# Design review of a nanobody against a Chloroflexota BON domain-containing protein

This site on a BON domain-containing protein from Chloroflexota presents two kinds of chemistry side by side. Its helices expose tryptophan and leucine next to polar and basic side chains, while a neighbouring loop offers backbone hydrogen-bonding groups and an aspartate. A binder has to cover the nonpolar surface without leaving buried polar groups short of partners.

Target sequence: MDSAFRQYEFAIQGILDVQWEGWFEEMAIHHTHDGNTILRGPIVDQSALHGVLRKIHNLGLTLISVNPLMEGDGS

Starting nanobody (VHH) sequence: QLQLVESGGGLVQAGGSMRLSCAASGSSTVLMMGWHRQAPGKQRELVAAIARDETHYDDSVKGRFTISRDNTKNTVYLQMNSLKVEDTAVYYCARGTREGGRYRLYWGQGTQVTVSS

Computed backbone of the complex, before any changes:
């Protein structure tokens, strides 16, 4: 419950083995049913956001989407 | 299957230098080459990596360690200078590859680096 860090979700095409979490530091790896990967974790500032994007680019991964996680409107 | 052969570890005094090598056999699309280390009781951590044309270093080793590659030998090196006791760990060579729709990460068997005070 650290309000200083907003959670982000990066969707990536393809299956990224969970051992790659060490490369992405604070991000956890989840796999979707349609064979893609979600990186989810805290992003402290814009520099950290761009750092994750640079790592995705440098590995030649195909980015599908980037979204901040927000408390949903239950209605 | 991709095979990684590490060499170069051992015992060295603080302030000394050591060079690690990792040769790979097999052919695949290489996304990343790098080194991780694991000290006793700690999690494996990234030390240095080459991905595309960029290098990346953990802050604790910047200015002291240098990663490089020799594409003709399919080999990656880690030059470690100004070694400190806290650099003591098992060092693992890592190779990231794309195999179809899957991104795999392969590890070597590890080589012990011990820095004595």
């Amino acid at each position: 419950m650290d309000s200083a860090f907003r959670q982000y979700e990066f969707a990536i095409q393809g299956i990224l083995d969970v051992q790659w979490e060490g490369w992405f530091e604070e991000m956890a790896i989840h796999h979707t049913h349609d064979g893609n990967t979600i990186l989810r974790g805290p992003i402290v500032d814009q520099s950290a956001l761009h750092g994750v994007l640079r790592k995705i680019h440098n590995l030649g991964l195909t980015l599908i989407s980037v979204n901040p996680l927000m408390e949903g409107d239950g209605s | 299957q991709l095979q990684l052969v590490e060499s170069g570890g051992g015992l060295v005094q603080a302030g000394g230098s050591m060079r690690l090598s990792c040769a790979a056999s097999g052919s695949s699309t290489v996304l990343m080459m790098g080194w991780h280390r694991q000290a006793p009781g700690k999690q494996r951590e990234l030390v240095a990596a080459i991905a595309r044309d960029e290098t990346h270093y953990d802050d604790s080793v910047k200015g002291r360690f240098t990663i490089s590659r020799d594409n003709t030998k399919n080999t990656v090196y880690l030059q470690m200078n100004s070694l400190k006791v806290e650099d003591t760990a098992v060092y693992y060579c890592a190779r990231g590859t794309r195999e179809g729709g899957r991104y795999r990460l392969y590890w070597g068997q590890g080589t012990q680096v011990t820095v004595s005070s």

All structures and outcomes here are computed predictions, and none has been tested experimentally. Residues are numbered sequentially along each chain, without an antibody numbering scheme.

At the start, the binder's CDR1 lies against target Trp20, Trp23 and Leu59, and CDR2 meets target Trp23, Arg54, His57 and Asn58. CDR3 runs along the target from Gly14 to Trp20. Each variant is compared with the parent sequence, meaning the best design up to that point, and its edits carry forward only where stated.

Variant 1. Note on R52T+T97L+G101H: predicted binding stays put. In CDR2, Arg52 rests against target His57 and Asn58, whereas Thr52 hydrogen-bonds to the Asn58 backbone. In CDR3, His101 keeps the backbone bond to target Ile15 and adds packing against Gly14 and Ile15, while position 97 only grazes target Trp20 either way. Binder Ala51 loses contact with target Trp23. The edits may be individually neutral or may offset one another.

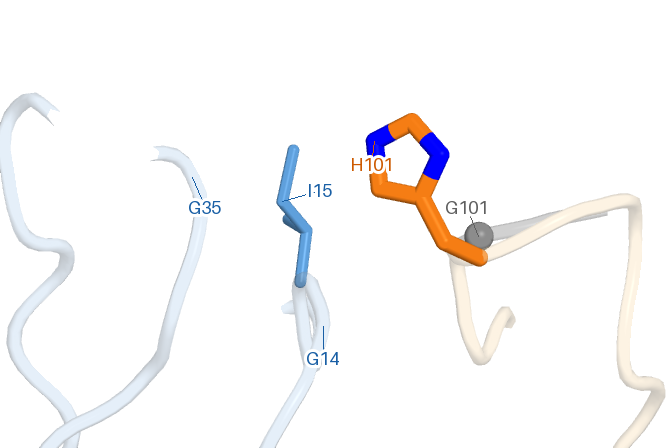
G101H is shown with target Gly14, Ile15 and Gly35, with the old side chain in gray, the new one in orange and target residues in blue. Only one of the repeated predictions is pictured each time, with dashes for its possible hydrogen bonds; only those that persist from model to model count as bonds in the text.

Variant 2. For the binder in complex with the target, E54L is predicted to be a strongly affinity-enhancing edit. Glu54 in CDR2 touches target Arg54 and hydrogen-bonds to Asn58. Leucine fits against target Trp23, Arg54, Lys55 and Asn58, and the backbone of binder Asp53 gains a hydrogen bond to Asn58. Despite the positive charges nearby, the tryptophan ring and the hydrocarbon stems of arginine and lysine probably form a niche that suits a nonpolar side chain. E54L enters the parent sequence.

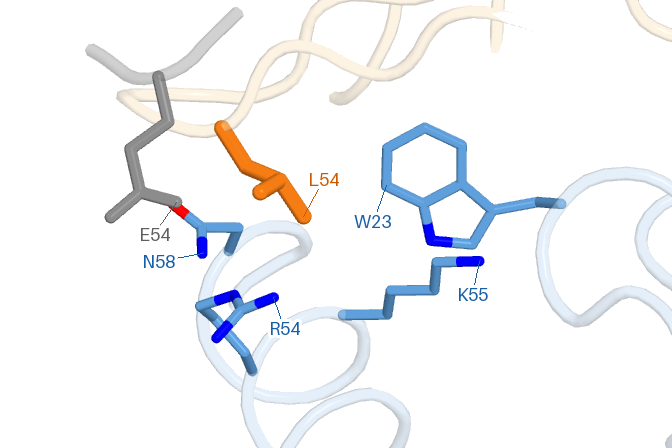
E54L is shown with target Trp23, Arg54, Lys55 and Asn58.

Variant 3. Under G101N, modelled binding to the target is better. Glycine and asparagine make the same backbone-to-backbone hydrogen bond from CDR3 to target Ile15, so the contacts do not explain the gain. One possibility is that asparagine limits the flexibility of the loop. G101N joins E54L in the parent sequence.

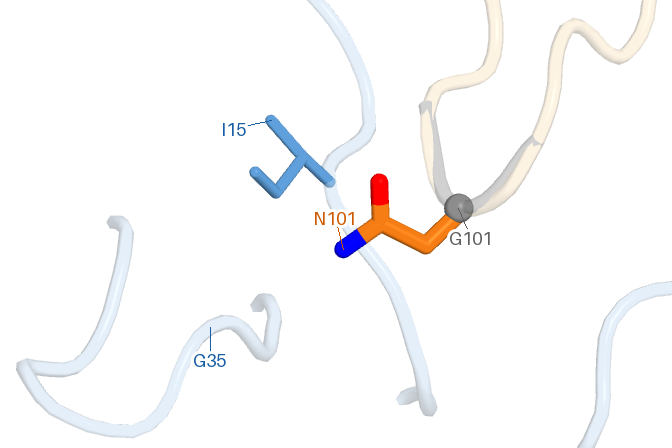
G101N is shown with target Ile15 and Gly35.

Variant 4. With T97V in place, the binder is predicted to match the parent sequence. The edit replaces a hydroxyl with a methyl group in CDR3 and preserves the branched shape. Both residues make only marginal contact with target Trp20, which probably leaves the interface little opportunity to distinguish them.

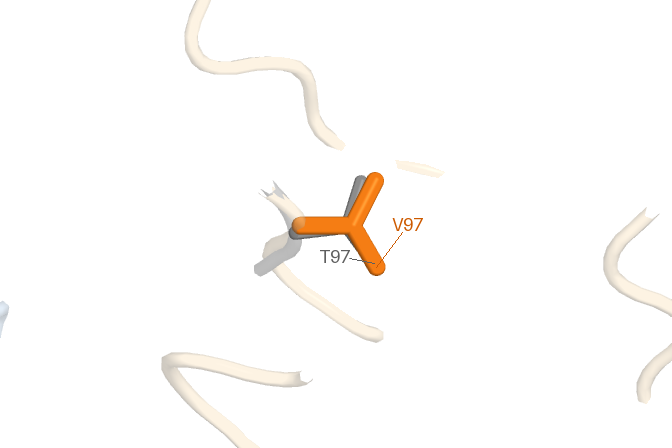
T97V is shown with no target residue near enough to be drawn.

Variant 5. Following Y103F, computed affinity for the target is maintained relative to the parent sequence. Both CDR3 residues lie against target Leu16 and Leu61 and use their backbone to hydrogen-bond with Ile15, Asp17 and Trp20. Binder Trp107 also picks up contact with target Gln19. The tyrosine hydroxyl appears dispensable, as might be expected for a ring whose packing partners are leucines.

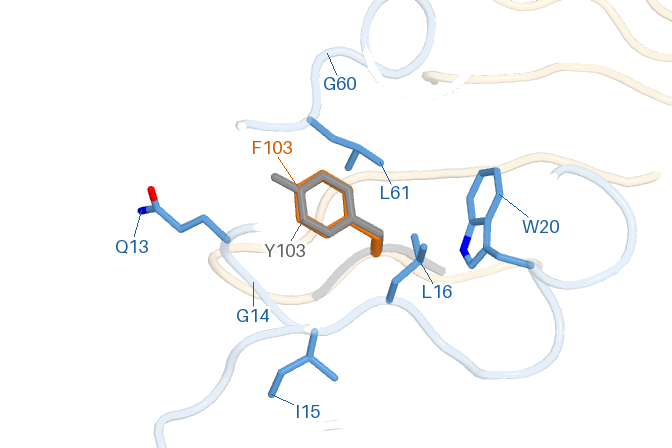
Y103F is shown with target residues including Ile15, Leu16, Trp20 and Leu61.

Variant 6. The binder with A51S is predicted to underperform the parent sequence by a wide margin. Ala51 in CDR2 touches target Trp23 and Asn58, but serine retains only Trp23. The bond from the binder's Asp53 backbone to Asn58 also disappears, although binder Leu31 gains contact with target Trp20. A hydroxyl may be costly to bury in this close space and may unsettle the adjacent turn.

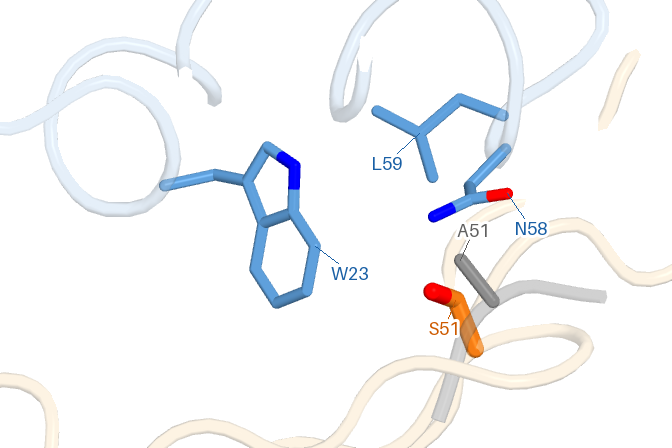
A51S is shown with target Trp23, Asn58 and Leu59.

Variant 7. Note on D53G: predicted binding goes down sharply. Asp53 in CDR2 hydrogen-bonds to target Asn58 through its backbone, whereas Gly53 hardly reaches that residue, and binder Ala51 loses its Asn58 contact too. Glycine has the backbone atoms needed for the bond, so the likely cause is a looser or reshaped turn. A side chain can matter through the conformation it supports.

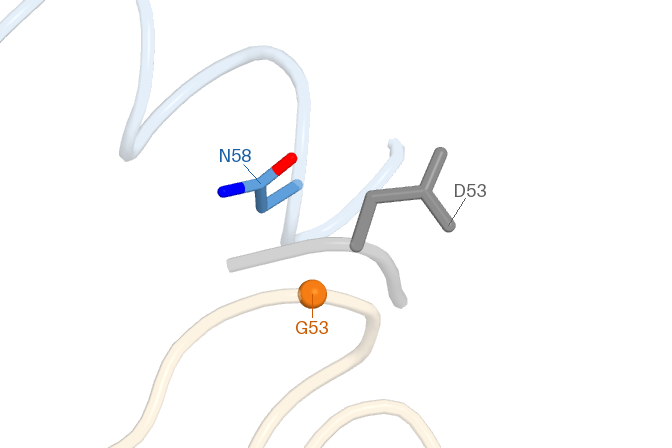
D53G is shown with target Asn58.

Variant 8. In the modelled complex, L54S is a strongly affinity-reducing edit. Serine hydrogen-bonds to target Asn58 but gives up leucine's packing against Trp23, Arg54, Lys55 and Asn58. Binder Ala51 loses target Trp23, and binder Asp53 loses its bond to Asn58. New contacts from binder His36 to target Trp23 and binder Tyr103 to target Gly14 do not compensate. Together with the glutamate comparison, this suggests that a hydrogen bond cannot replace nonpolar bulk here.

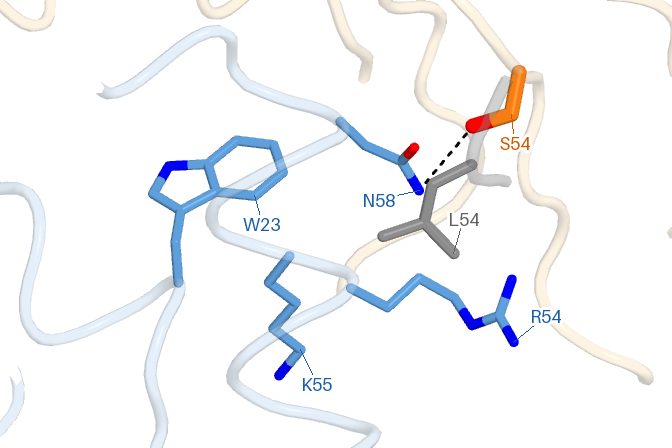
L54S is shown with target Trp23, Arg54, Lys55 and Asn58.

Variant 9. Under Y103K, binding to the target is predicted to be far worse. Lysine preserves the backbone bonds to target Ile15, Asp17 and Trp20 and still touches Leu16 and Leu61. Binder Arg98 even gains a hydrogen bond to the backbone of target Gly60. The contacts alone do not account for the loss, but a flexible, charged chain is plausibly a poor substitute for an aromatic ring beside the target's leucines.

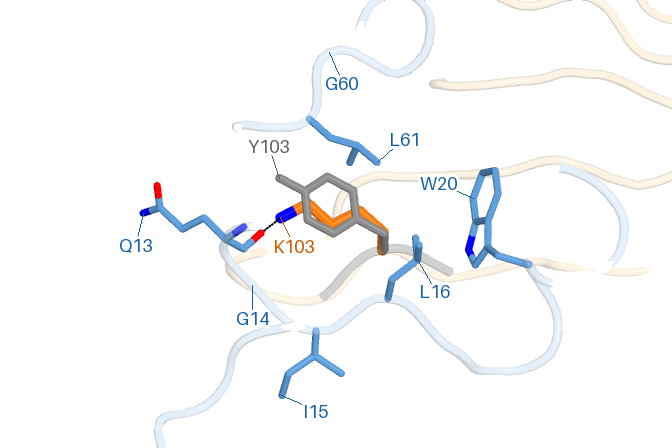
Y103K is shown with target residues including Ile15, Leu16, Trp20 and Leu61.

Variant 10. With R104Y in place, the binder appears to match the parent sequence in predicted binding. Arg104 in CDR3 forms a salt bridge with target Asp17, while tyrosine only brushes Asp17 and Trp20. This ion pair seems to contribute little, perhaps because binder Arg102 also pairs with the same aspartate.

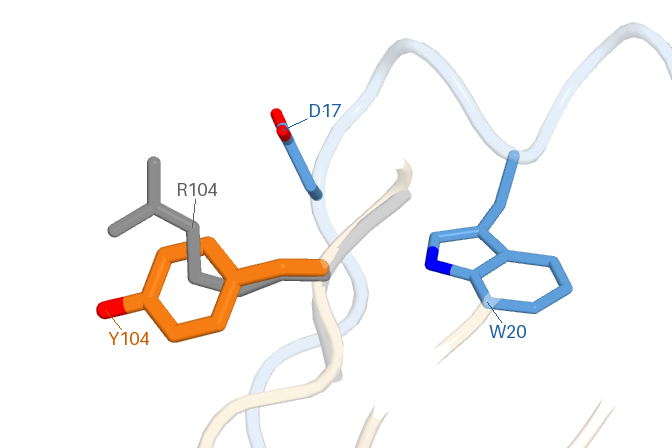
R104Y is shown with target Asp17 and Trp20.

Variant 11. Following L105N, computed affinity decreases greatly relative to the parent sequence. Leu105 in CDR3 covers target Gln19 and Trp20, whereas asparagine hydrogen-bonds to Asp17 and Trp20 and rests against Asp17. The pose shifts, bringing binder framework residues His36 and Leu46 onto target Trp20. Binder Asn101 and Tyr103 lose backbone bonds to target Ile15 and Asp17, respectively, and binder Arg102 leaves Ile15. Leucine's packing probably helps keep CDR3 aligned with the target loop.

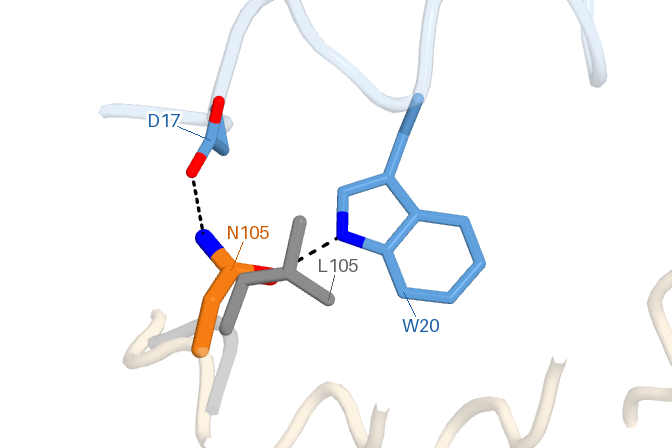
L105N is shown with target Asp17 and Trp20, with the old binder superimposed on the new pose.

Variant 12. The binder with D53K+L54V+R102I falls far below the parent sequence in predicted binding. Lys53 has no stable target contact in place of the backbone bond to Asn58. The shorter Val54 still touches target Asn58 but no longer reaches Trp23, Arg54 or Lys55. In CDR3, Ile102 keeps contact with target Ile15 and loses arginine's salt bridge to Asp17. Both loops give up interactions at once, so the loss cannot be assigned to one edit.

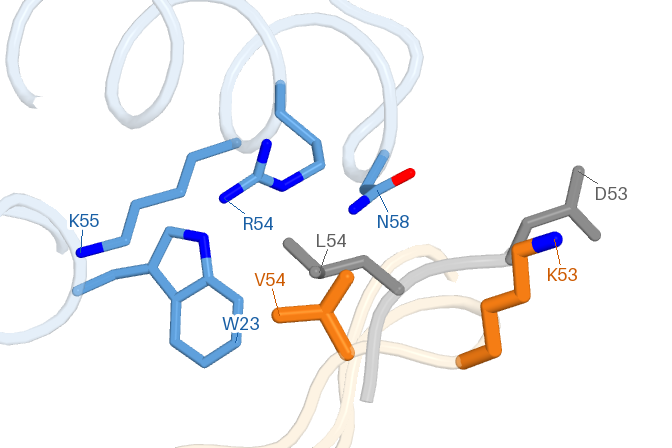
L54V and D53K are shown with target Trp23, Arg54, Lys55 and Asn58.

Variant 13. Note on R102K: modelled binding goes down. Arg102 lies against target Ile15 and Asp17 and forms a salt bridge with the latter. Lysine retains only the Ile15 contact. Positive charge alone seems insufficient, probably because arginine's longer reach and broad guanidinium group meet the carboxylate more readily.

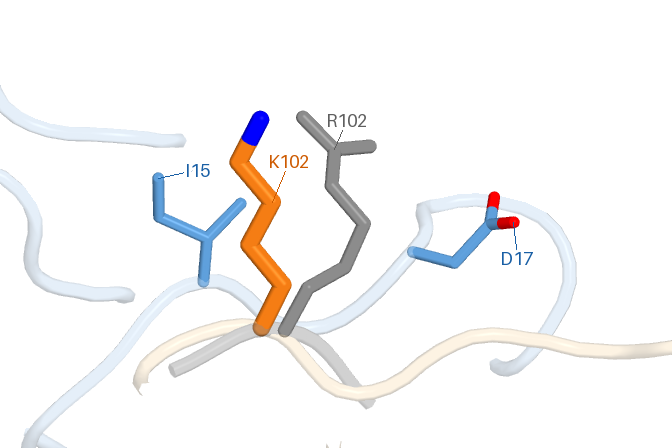
R102K is shown with target Ile15 and Asp17.

Variant 14. For the binder in complex with the target, R102S is predicted to be a strongly affinity-reducing edit. Serine loses the salt bridge to target Asp17 and nearly all contact with Ile15, although binder Trp107 gains contact with target Gln19. The drop is larger than with lysine, suggesting that arginine contributes through its long stem as well as its charged tip.

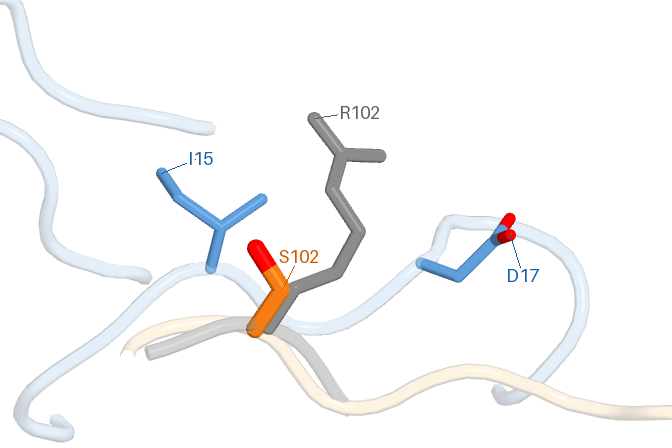
R102S is shown with target Ile15 and Asp17.

Variant 15. Under R104F, predicted binding is essentially unaffected. Like tyrosine, phenylalanine exchanges the salt bridge to target Asp17 for glancing contact with Asp17 and Trp20. Binder Arg102 and Arg104 thus share a partner, yet only position 104 tolerates the replacements tried. The presence of a salt bridge in a model says little by itself about its value.

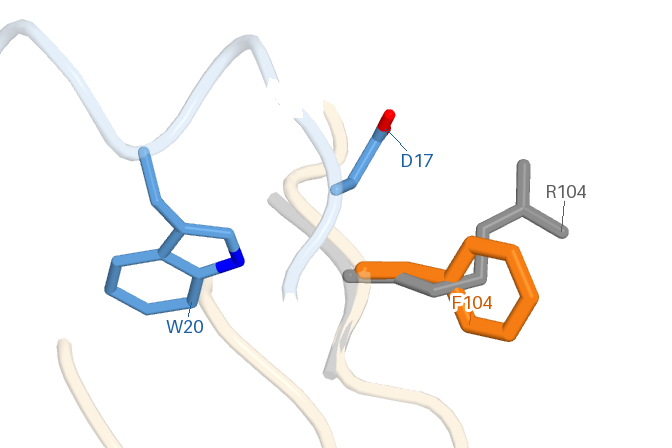
R104F is shown with target Asp17 and Trp20.

Variant 16. With Y103H in place, the binder is expected to underperform the parent sequence. Histidine keeps the same backbone bonds and still meets target Leu16 and Leu61, so no missing contact explains the result. Its smaller, more polar ring may cover the leucines less well. That reading fits the series, in which phenylalanine matches tyrosine, histidine is worse and lysine is far worse.

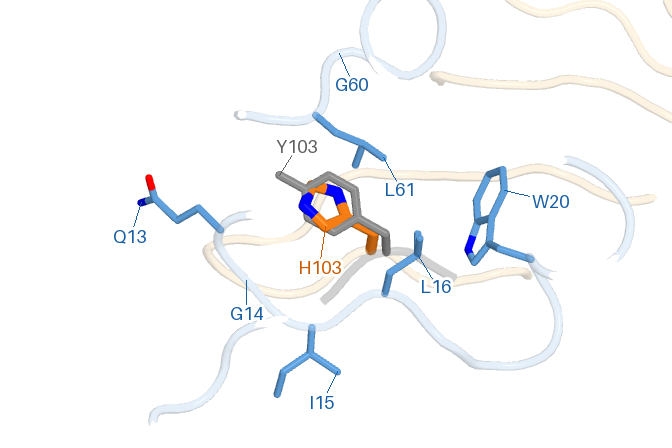
Y103H is shown with target residues including Ile15, Leu16, Trp20 and Leu61.

Variant 17. Following L31F, predicted affinity decreases steeply relative to the parent sequence. Leu31 in CDR1 only skims target Asn58 and Leu59, while phenylalanine presses against Trp20 and Leu59. CDR2 rearranges as well: binder Ala51 trades target Trp23 for Leu59, binder Arg52 trades target Asn58 for Gly60, and binder Asp53 loses its bond to Asn58. The bulky ring may gain its own contacts at the cost of displacing the neighbouring loop.

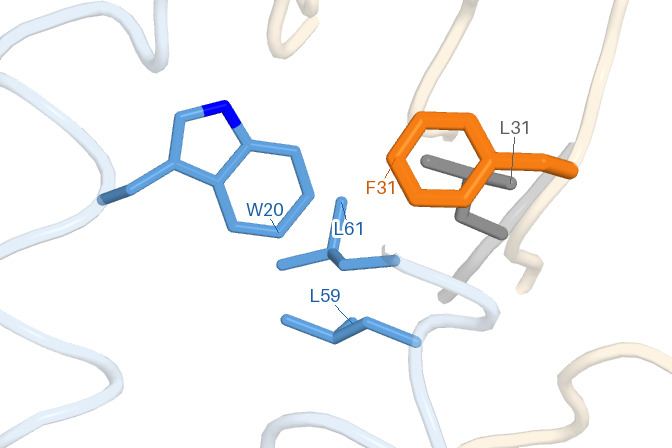
L31F is shown with target Trp20, Leu59 and Leu61.

Variant 18. The binder with L31I+T97V+Y103F is predicted to outbind the parent sequence. Ile31 settles against target Trp20 and Leu59 without the CDR2 losses seen with Phe31. Val97 remains at the fringe of target Trp20, and Phe103 preserves tyrosine's contacts. T97V and Y103F are each neutral alone, which makes the new packing at position 31 a plausible explanation, but L31I is not tested alone and the gain may depend on the combination. All three edits carry forward.

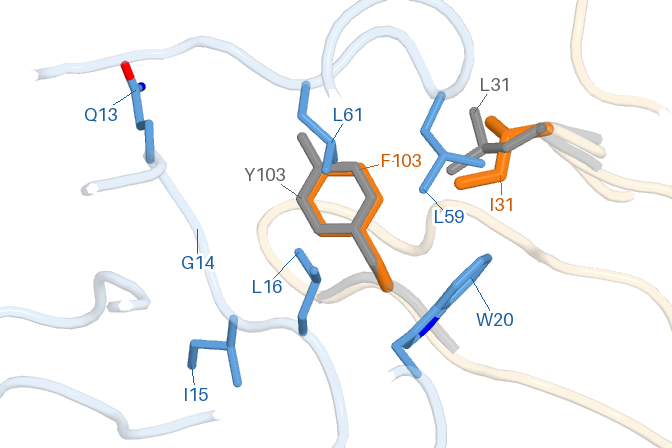
Y103F and L31I are shown with target residues including Leu16, Trp20, Leu59 and Leu61.

The best design overall carries L31I+E54L+T97V+G101N+Y103F. Its predicted binding is far better than that of the starting nanobody, and its interface is modelled with confidence. In this complex, binder Asn101 also hydrogen-bonds to the backbone of target Gly35, and binder His56 hydrogen-bonds to target Glu25.

Final sequence: QLQLVESGGGLVQAGGSMRLSCAASGSSTVIMMGWHRQAPGKQRELVAAIARDLTHYDDSVKGRFTISRDNTKNTVYLQMNSLKVEDTAVYYCARGVREGNRFRLYWGQGTQVTVSS

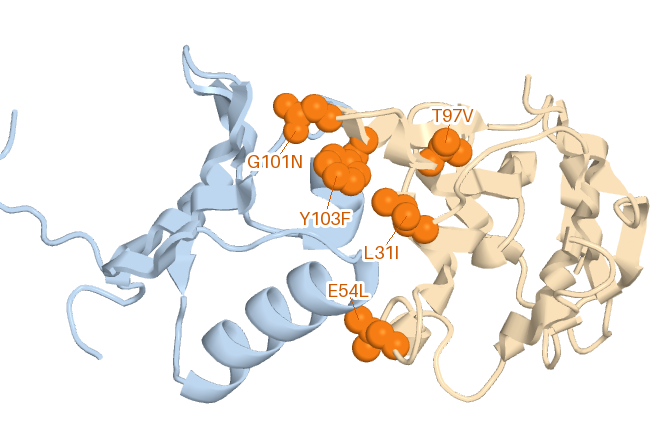
The whole final complex is shown with the target in pale blue, the binder in pale orange and side chains that differ from the start as orange spheres.

Against the target's helices, the predictions favor closely fitted nonpolar side chains. Leucine at binder position 54 spans target Trp23, Arg54, Lys55 and Asn58, where glutamate and serine fare much worse. Binder Ala51 and Asp53 appear to hold CDR2 against Asn58, so serine at 51 and glycine at 53 are best avoided. At binder position 31, isoleucine in the final combination covers target Trp20 and Leu59, while phenylalanine seems too bulky.

Along the target loop, the predictions favor preserving CDR3's backbone bonds to Ile15 and Asp17. The preferred binder residues are asparagine over glycine at 101, arginine at 102 to reach target Asp17, phenylalanine or tyrosine at 103 against target Leu16 and Leu61, and leucine at 105 over target Gln19 and Trp20. They disfavor shortening Arg102, placing histidine or lysine at 103, and trading the packing of Leu105 for hydrogen bonds. Binder positions 97 and 104 appear to offer the most room for variation.